Scientist: The target is an AraC family transcriptional regulator from Sinorhizobium: MVQDSCDLLAQQVDQKITLSKLARMIGTNRTTLVNRFEASFNCGPMTWLRHYRMTLAAGSLRNGHESVATVAESLGYENSNNFSTAFKAFHGLSPLRYRKMVAGREKPA

The starting nanobody, numbered sequentially, is: QVQLVETGGGLVQPGGSLRLSCTASGFIPFIGSVTWYRQAPGKQRELVAVITSMDGYANYTDSVRGRFTISRDNTKNMVYLQMNSLKPEDTAVYYCNVGDNKSWGQGTQVTVSS

The predicted pose of the binder on its target:
């Protein structure tokens, strides 16, 4: 259930998806789905999706040359200001500060 | 709101090493990226290192790159800052935080003196 939900959210990362729609697609109810995510990740499915989007955003800013606006659009944000606010909430720094910081970055082991 | 606890500071000579630890209530690897900051007396708090919670990707400011390593241990819900080749300029109170969480811990003092 949880792995299938994560795979589905990742495939639709650029799409608007609700908890109700995810639960229907998985064949469960909202409460069961939330409880399973809390047990696995200590967060709900929609919070997990936000974190996944922010992780992909960081990767795009590290590895790419696309504008902040283009990165935001590719992850389902209509407004680059909303994206920048979410990015800062998750990473602690703005998308532009993050991109500047990653010069000479260390890759994961 | 997440409660942060920093430990591992101390007094060392230049060239020495310390390992700082960051613990938090909740799920620090999945709540947001974990960032180390430092604040010297009379100065603004400055960014040191960040580790992305989901993929473990680490980034550093230029002044510490190559000397400091941020890492995490998911089994212990801990994040570390390994500090090598310490310089007097590294003297500060070190803080960790997650995302834009507004509740700061007490920090841990690092003093590098010749």
């Amino acid at each position: 259930m949880v792995q299938d939900s994560c795979d589905l959210l990742a495939q639709q990362v650029d799409q608007k998806i609700t908890l109700s729609k995810l639960a229907r697609m998985i064949g469960t109810n909202r409460t069961t789905l939330v409880n399973r995510f809390e047990a696995s990740f200590n967060c709900g499915p929609m919070t997990w999706l936000r974190h996944y989007r922010m992780t992909l955003a960081a990767g795009s800013l590290r590895n790419g040359h696309e504008s902040v606006a283009t990165v935001a659009e590719s992850l389902g944000y209509e407004n680059s200001n909303n994206f920048s606010t979410a990015f800062k909430a998750f990473h602690g720094l703005s998308p532009l500060r993050y991109r500047k910081m990653v010069a000479g970055r260390e890759k994961p082991a | 709101q997440v409660q942060l606890v920093e430990t591992g500071g101390g007094l060392v000579q230049p060239g020495g090493s310390l390992r700082l630890s960051c613990t938090a209530s909740g799920f620090i690897p999945f709540i947001g990226s974990v960032t180390w900051y430092r604040q010297a007396p009379g100065k603004q708090r400055e960014l040191v290192a960040v580790i992305t919670s989901m993929d473990g990707y680490a980034n550093y400011t230029d002044s510490v790159r190559g000397r400091f390593t941020i890492s995490r241990d998911n089994t212990k819900n801990m994040v570390y800052l390994q500090m090598n080749s310490l310089k007097p300029e590294d003297t500060a109170v070190y803080y960790c935080n997650v995302g834009d969480n507004k509740s700061w811990g007490q920090g841990t003092q690092v003093t590098v003196s010749s």

Colleague: All structures and effects here are predictions, with no binding measurements behind them.

Scientist: What do the binder replacements p.Ser33Leu in CDR1 and p.Tyr57Asp in CDR2 do?

Colleague: Predicted binding is reduced. Neither this candidate nor the starting design has a reliable placement on the target, so contacts cannot explain the difference.

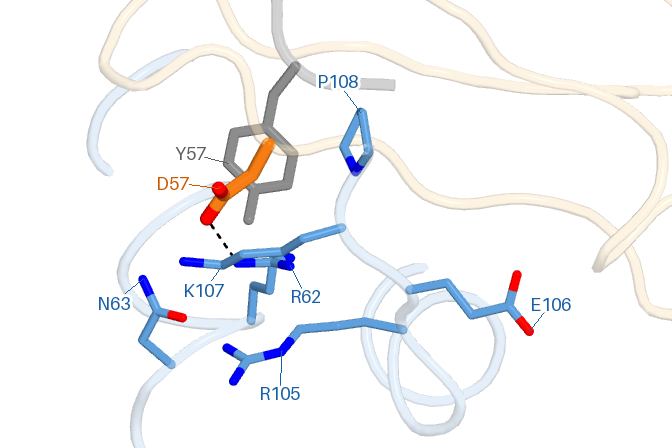
Replacement p.Tyr57Asp with target residues including Arg62 and Arg105, the old side chain in gray, the new in orange and the target's in blue. These views use one predicted model apiece and draw its polar contacts as dashes; some don't hold up in repeat predictions, and the text doesn't count them.

Scientist: And p.Gly56Tyr in CDR2 with p.Asp100Val in CDR3?

Colleague: The pair is predicted to be harmful. It adds bulk and removes a charge, but the placement stays too uncertain to interpret. The starting design remains the best design so far.

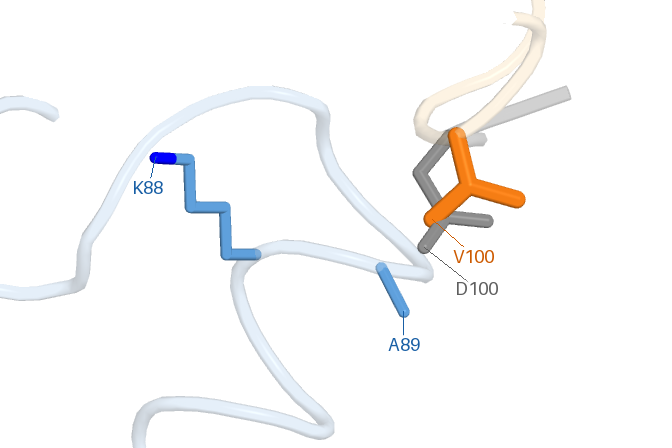
Replacement p.Asp100Val with the target's Lys88 and Ala89.

Scientist: What about p.Ile28Thr in CDR1 with p.Ser53Ala in CDR2?

Colleague: Predicted affinity rises, and a credible pose emerges. The binder's Ala53 rests against the target's Phe90, while Thr28 makes no consistent contact. A methyl group plausibly suits that aromatic ring better than a hydroxyl does, though either replacement could be responsible. Both carry forward in the best design so far.

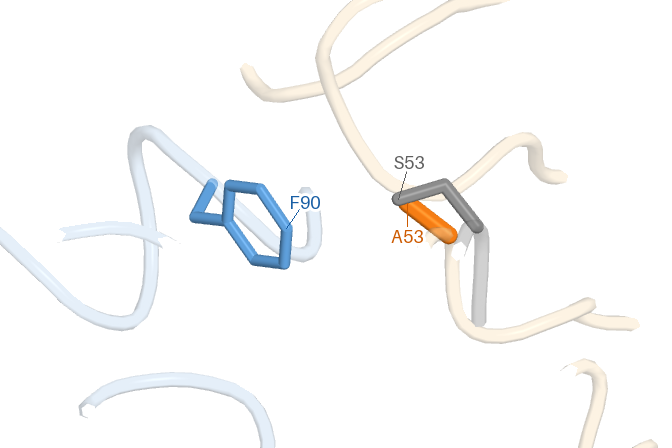
Replacement p.Ser53Ala with the target's Phe90.

Scientist: On that background, how do p.Gly99Ala and p.Asp100Glu in CDR3 fare?

Colleague: This is expected to be a weaker binder. Gly99 only brushed the target from Lys88 to Gly92, whereas Ala99 packs against Phe90. Glu100 keeps Asp100's packing and backbone hydrogen bond with the target's Ala89 and adds a salt bridge to its Arg50. Binder residues 31, 33 and 52 also gain packing. However, the binder's Ser33 loses its backbone hydrogen bond to Phe90, Ala53 leaves that residue, and Val50 leaves the target's Met101. Those losses may outweigh the gains.

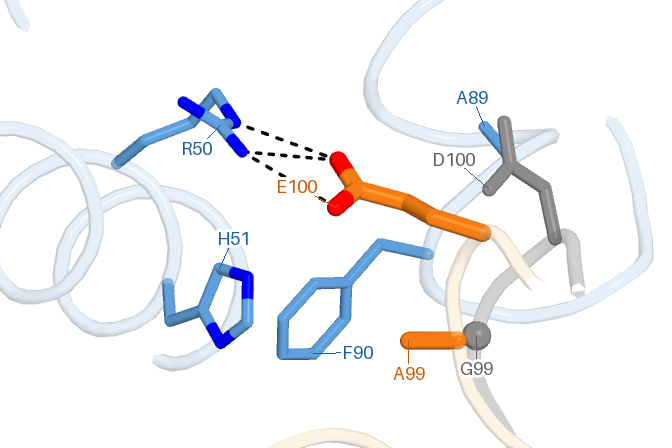
Replacements p.Gly99Ala and p.Asp100Glu with the target's Arg50, Ala89 and Phe90, the old binder overlaid on the new pose.

Scientist: Suppose we take p.Ile31Asn in CDR1 with p.Asp100Ile.

Colleague: Predicted affinity falls sharply, and no dependable pose remains. Ile31 lightly touched the target's His51, and Asp100 bonded to its Ala89. Asparagine removes a hydrophobic side chain, while branched isoleucine might disturb the CDR3 backbone.

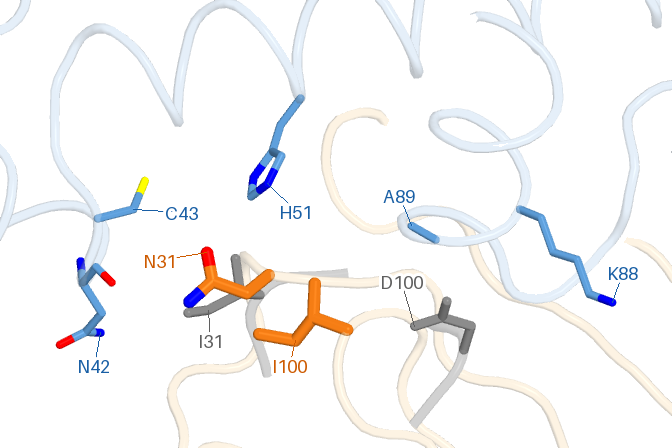
Replacements p.Ile31Asn and p.Asp100Ile overlaid on the earlier pose, with the target's His51 and Ala89.

Scientist: How about p.Ala53Gly with p.Asp100Thr?

Colleague: These are predicted to be very harmful, leaving the placement uncertain. Glycine removes the methyl group that met the target's Phe90, and threonine alters the residue bonded to its Ala89. Two neighboring footholds may be weakened at once.

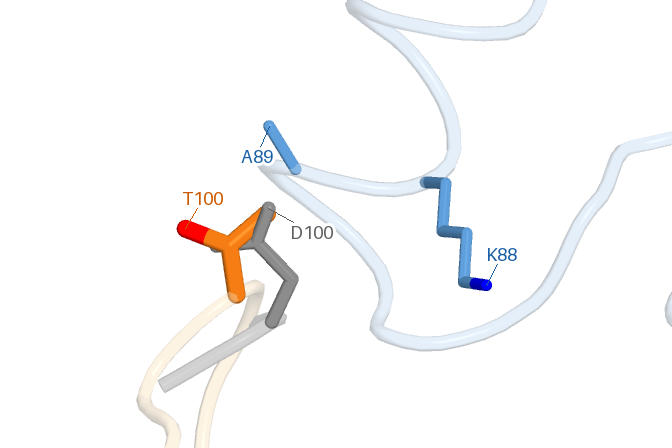
Replacement p.Asp100Thr overlaid on the earlier pose, with the target's Lys88 and Ala89.

Scientist: What happens with p.Thr52Asn and p.Asp55Lys, both in CDR2?

Colleague: Predicted binding is greatly reduced, with no trustworthy pose. Thr52 only grazed the target's Arg62, His91 and Tyr98, but Asp55 packed against its Thr55 and formed a salt bridge with Arg62. Lysine cannot make that bridge, which is a likely contributor.

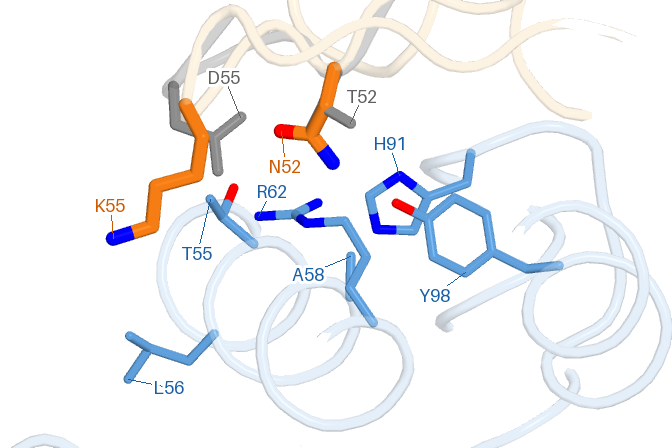
Replacements p.Thr52Asn and p.Asp55Lys overlaid on the earlier pose, with the target's Thr55, Arg62 and Tyr98.

Scientist: And p.Gly32Ala in CDR1 with p.Met54Ile in CDR2?

Colleague: Expect a much weaker binder, without a clear pose. Gly32 skimmed the target's Phe90, and Met54 lay against a target helix at His51, Tyr52 and Thr55. Alanine may crowd its site, or isoleucine may lack methionine's flexible reach.

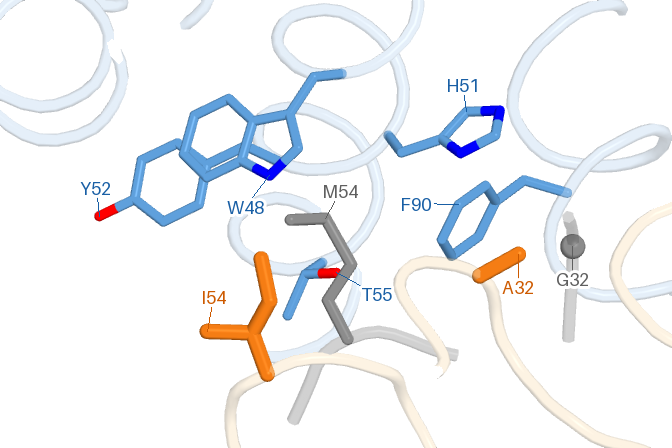
Replacements p.Gly32Ala and p.Met54Ile with the target's His51, Tyr52, Thr55 and Phe90.

Scientist: What comes of p.Tyr57Phe with p.Asp100Asn?

Colleague: Predicted affinity drops steeply, and the pose becomes unreliable. Tyr57 leaned on the target's Arg62, and Asp100 on its Ala89. These replacements remove little more than a hydroxyl and a charge, and the old contacts don't explain so large an effect.

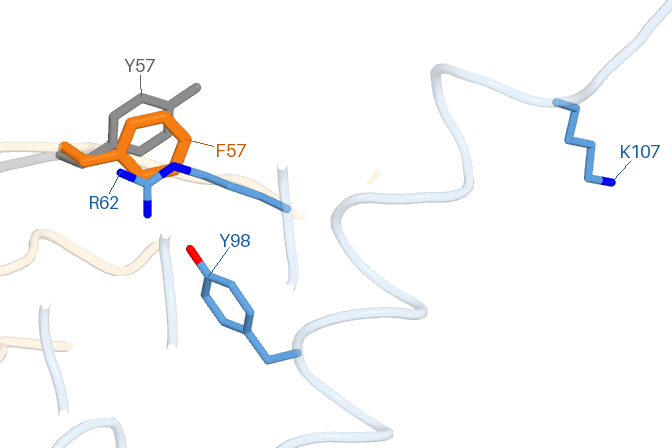
Replacement p.Tyr57Phe with the target's Arg62, Tyr98 and Lys107.

Scientist: Then p.Ser33Gly with p.Tyr57Lys?

Colleague: The combination is predicted to be strongly harmful, with no settled placement. Ser33 bonded to the backbone of the target's Phe90, and both hydrogen-bonded to and packed against its His91. Glycine has no side chain to offer there, while lysine puts a positive charge where a ring met the target's Arg62. Both could hurt.

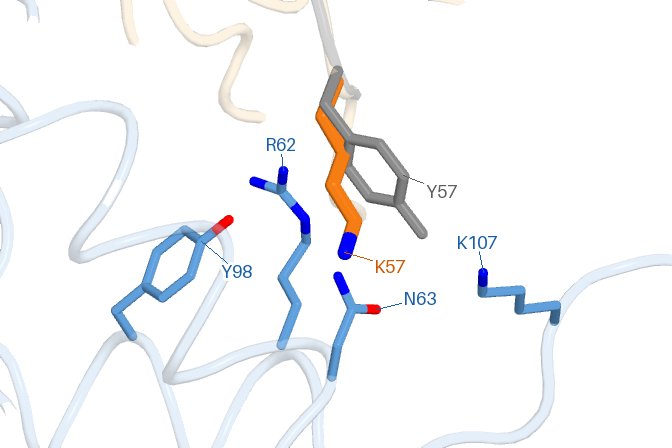
Replacement p.Tyr57Lys overlaid on the earlier pose, with the target's Arg62 and Lys107.

Scientist: What about p.Gly32Asn with p.Asp55Ser?

Colleague: Predicted binding is much reduced, and the pose is again in doubt. Asparagine adds bulk where Gly32 brushed the target's Phe90, and serine cannot form Asp55's salt bridge with its Arg62. Both candidates lacking that acid fare badly, although each carries another replacement.

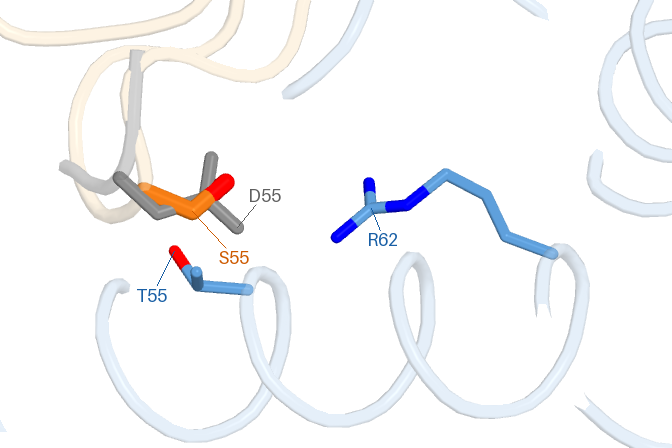
Replacement p.Asp55Ser overlaid on the earlier pose, with the target's Thr55 and Arg62.

Scientist: How does p.Pro29Asn in CDR1 do alongside p.Met54His?

Colleague: Predicted affinity falls. Asn29 loses proline's faint contact with the target's Asn42. His54 still packs against the target's Thr55 but gives up His51 and Tyr52, and the binder's Asn59 loses its hydrogen bond to the target's Tyr98. A rigid, polar ring seems to cover this helix less well than methionine.

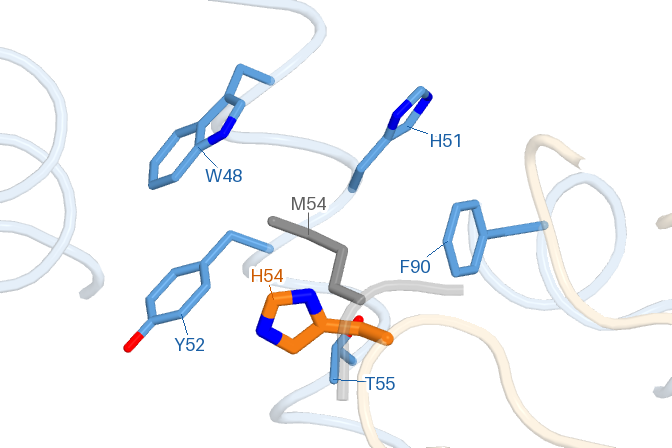
Replacement p.Met54His with the target's His51, Tyr52 and Thr55.

Scientist: And p.Ser33Leu with p.Tyr57Trp?

Colleague: This candidate is expected to be a far weaker binder, and it cannot be placed with confidence. Leucine has no hydroxyl to offer the target's His91, and tryptophan enlarges the ring that rested on its Arg62. Either might be too bulky.

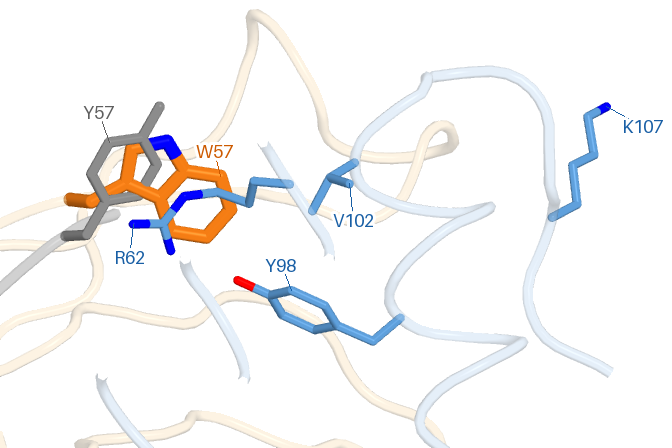
Replacement p.Tyr57Trp with the target's Arg62, Tyr98 and Val102.

Scientist: What do p.Gly99Val and p.Asp100Tyr do?

Colleague: They are predicted to be highly harmful, and no convincing pose survives. Gly99 and Asp100 sat by the target's Ala89 and Phe90. Larger side chains could prevent the close approach needed for the backbone hydrogen bond to Ala89.

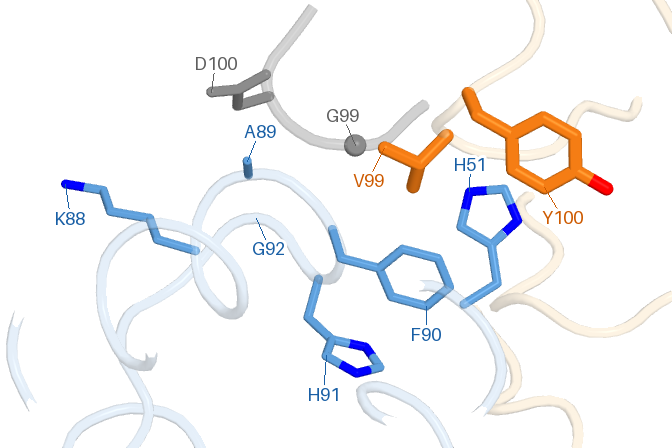
Replacements p.Gly99Val and p.Asp100Tyr with the target's Lys88 through Gly92.

Scientist: Consider p.Thr52Asp with p.Tyr57Phe.

Colleague: Predicted binding is reduced. Where Thr52 made only glancing contacts, Asp52 forms a salt bridge with the target's Arg62, and hydrogen-bonds to and packs against its Tyr98. Phe57 still rests on Arg62, but the binder's Met54 loses the target's Tyr52. That loss, the missing tyrosine hydroxyl or the cost of stripping water from aspartate might offset the new bonds.

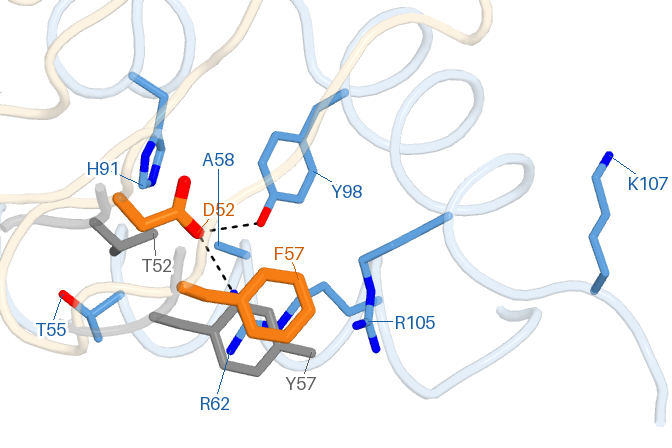
Replacements p.Thr52Asp and p.Tyr57Phe with the target's Arg62, His91 and Tyr98.

Scientist: How about p.Ile31Val with p.Tyr57Gly?

Colleague: Predicted affinity falls a long way, with no reliable pose. Valine shortens a side chain that hardly reached the target's His51, and glycine removes the ring against its Arg62. The ring looks the greater loss, but the two effects cannot be separated.

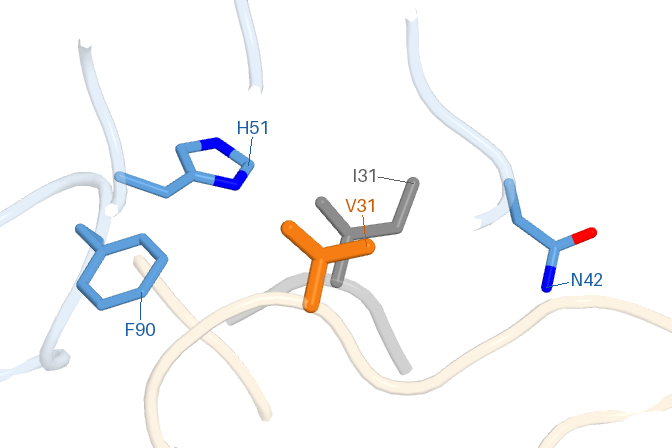
Replacement p.Ile31Val overlaid on the earlier pose, with the target's Asn42, His51 and Phe90.

Scientist: And p.Gly99Gln with p.Asp100Ile?

Colleague: A much weaker binder is expected, its placement unresolved. Glutamine needs room where glycine skirted the target's Lys88 to Gly92, and isoleucine adds branching at the residue bonded to Ala89. Crowding is a reasonable guess.

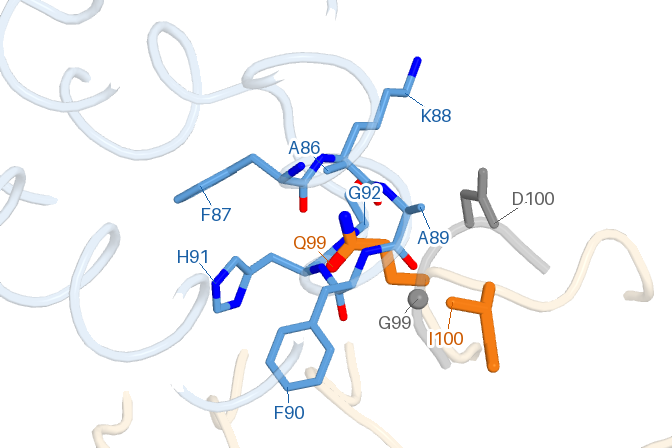
Replacements p.Gly99Gln and p.Asp100Ile overlaid on the earlier pose, with the target's Ala86 through Gly92.

Scientist: What if p.Tyr57Trp is paired with p.Asp100Glu?

Colleague: Predicted binding is severely reduced, and the pose is no longer credible. The originals met the target's Arg62 and Ala89, respectively. Glu100 kept the Ala89 contact in an earlier candidate, so suspicion leans toward tryptophan's bulk, though the accompanying replacement differs.

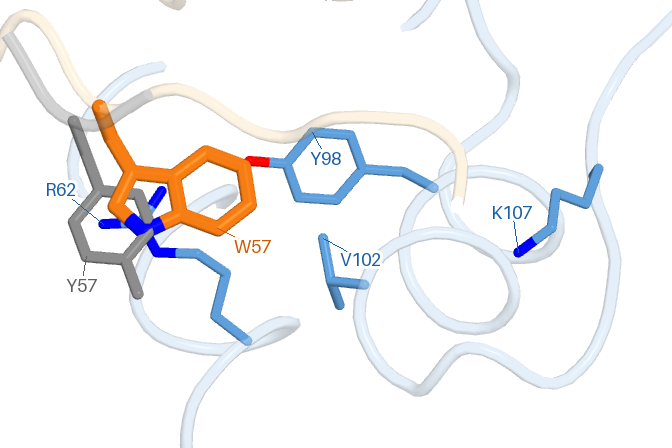
Replacement p.Tyr57Trp with the target's Arg62, Tyr98 and Lys107.

Scientist: What about p.Ile31Leu with p.Ala58Pro in CDR2?

Colleague: Predicted binding is greatly improved. Ile31 brushed only the target's His51, while Leu31 also lightly touches its Phe41, Asn42 and Phe90. Ala58 had no consistent contact, but Pro58 accepts a hydrogen bond from the target's Arg105 through its backbone. Leucine may fit the aromatic surroundings better, and proline may stiffen the backbone in a useful shape. Neither can be credited alone, and both are kept.

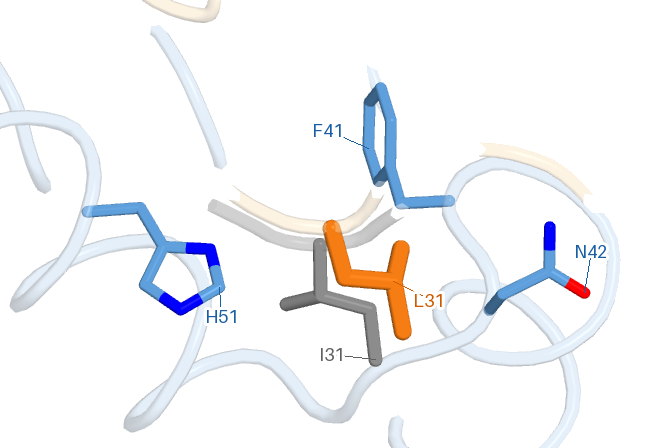
Replacement p.Ile31Leu with the target's Phe41, Asn42 and His51.

Scientist: Which design is best overall?

Colleague: That one, which combines p.Ile28Thr, p.Ile31Leu, p.Ser53Ala and p.Ala58Pro. It is expected to be a far stronger binder than the starting design, though its modelled interface is only moderately certain.

Its sequence is: QVQLVETGGGLVQPGGSLRLSCTASGFTPFLGSVTWYRQAPGKQRELVAVITAMDGYPNYTDSVRGRFTISRDNTKNMVYLQMNSLKPEDTAVYYCNVGDNKSWGQGTQVTVSS

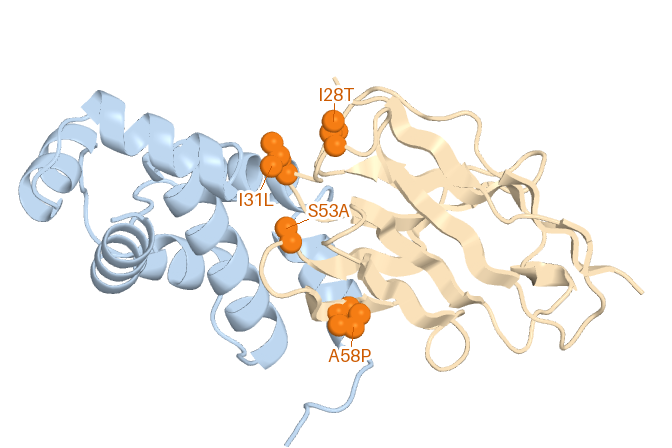
The whole final complex, with the target pale blue, the binder pale orange and side chains differing from the start as orange spheres.

Scientist: So what does this target want from a binder?

Colleague: The predictions favor small residues around the target's Ala89 to His91: serine at binder position 33 and aspartate at 100 for hydrogen bonds, alanine at 53 against Phe90, and glycine at 32 and 99. Leucine appears to suit position 31.

In CDR2, they favor a flexible, hydrophobic Met54 against the target's Trp48, His51, Tyr52 and Thr55, with acidic Asp55 and aromatic Tyr57 meeting its Arg62. Binder Pro58 bonds to the target's Arg105, and polar Asn59 to its Tyr98. The binder's nonpolar Leu47 and Val50 cover the target's Met101, whose backbone bonds to binder Arg65.

They argue against lysine near the target's Arg62, losing the binder's acid at 55, and added bulk at binder positions 32, 33, 57, 99 and 100. Because the replacements come in pairs, these preferences are inferences. A new salt bridge is also no guarantee: both candidates that gain one lose existing contacts, and their predicted affinity falls.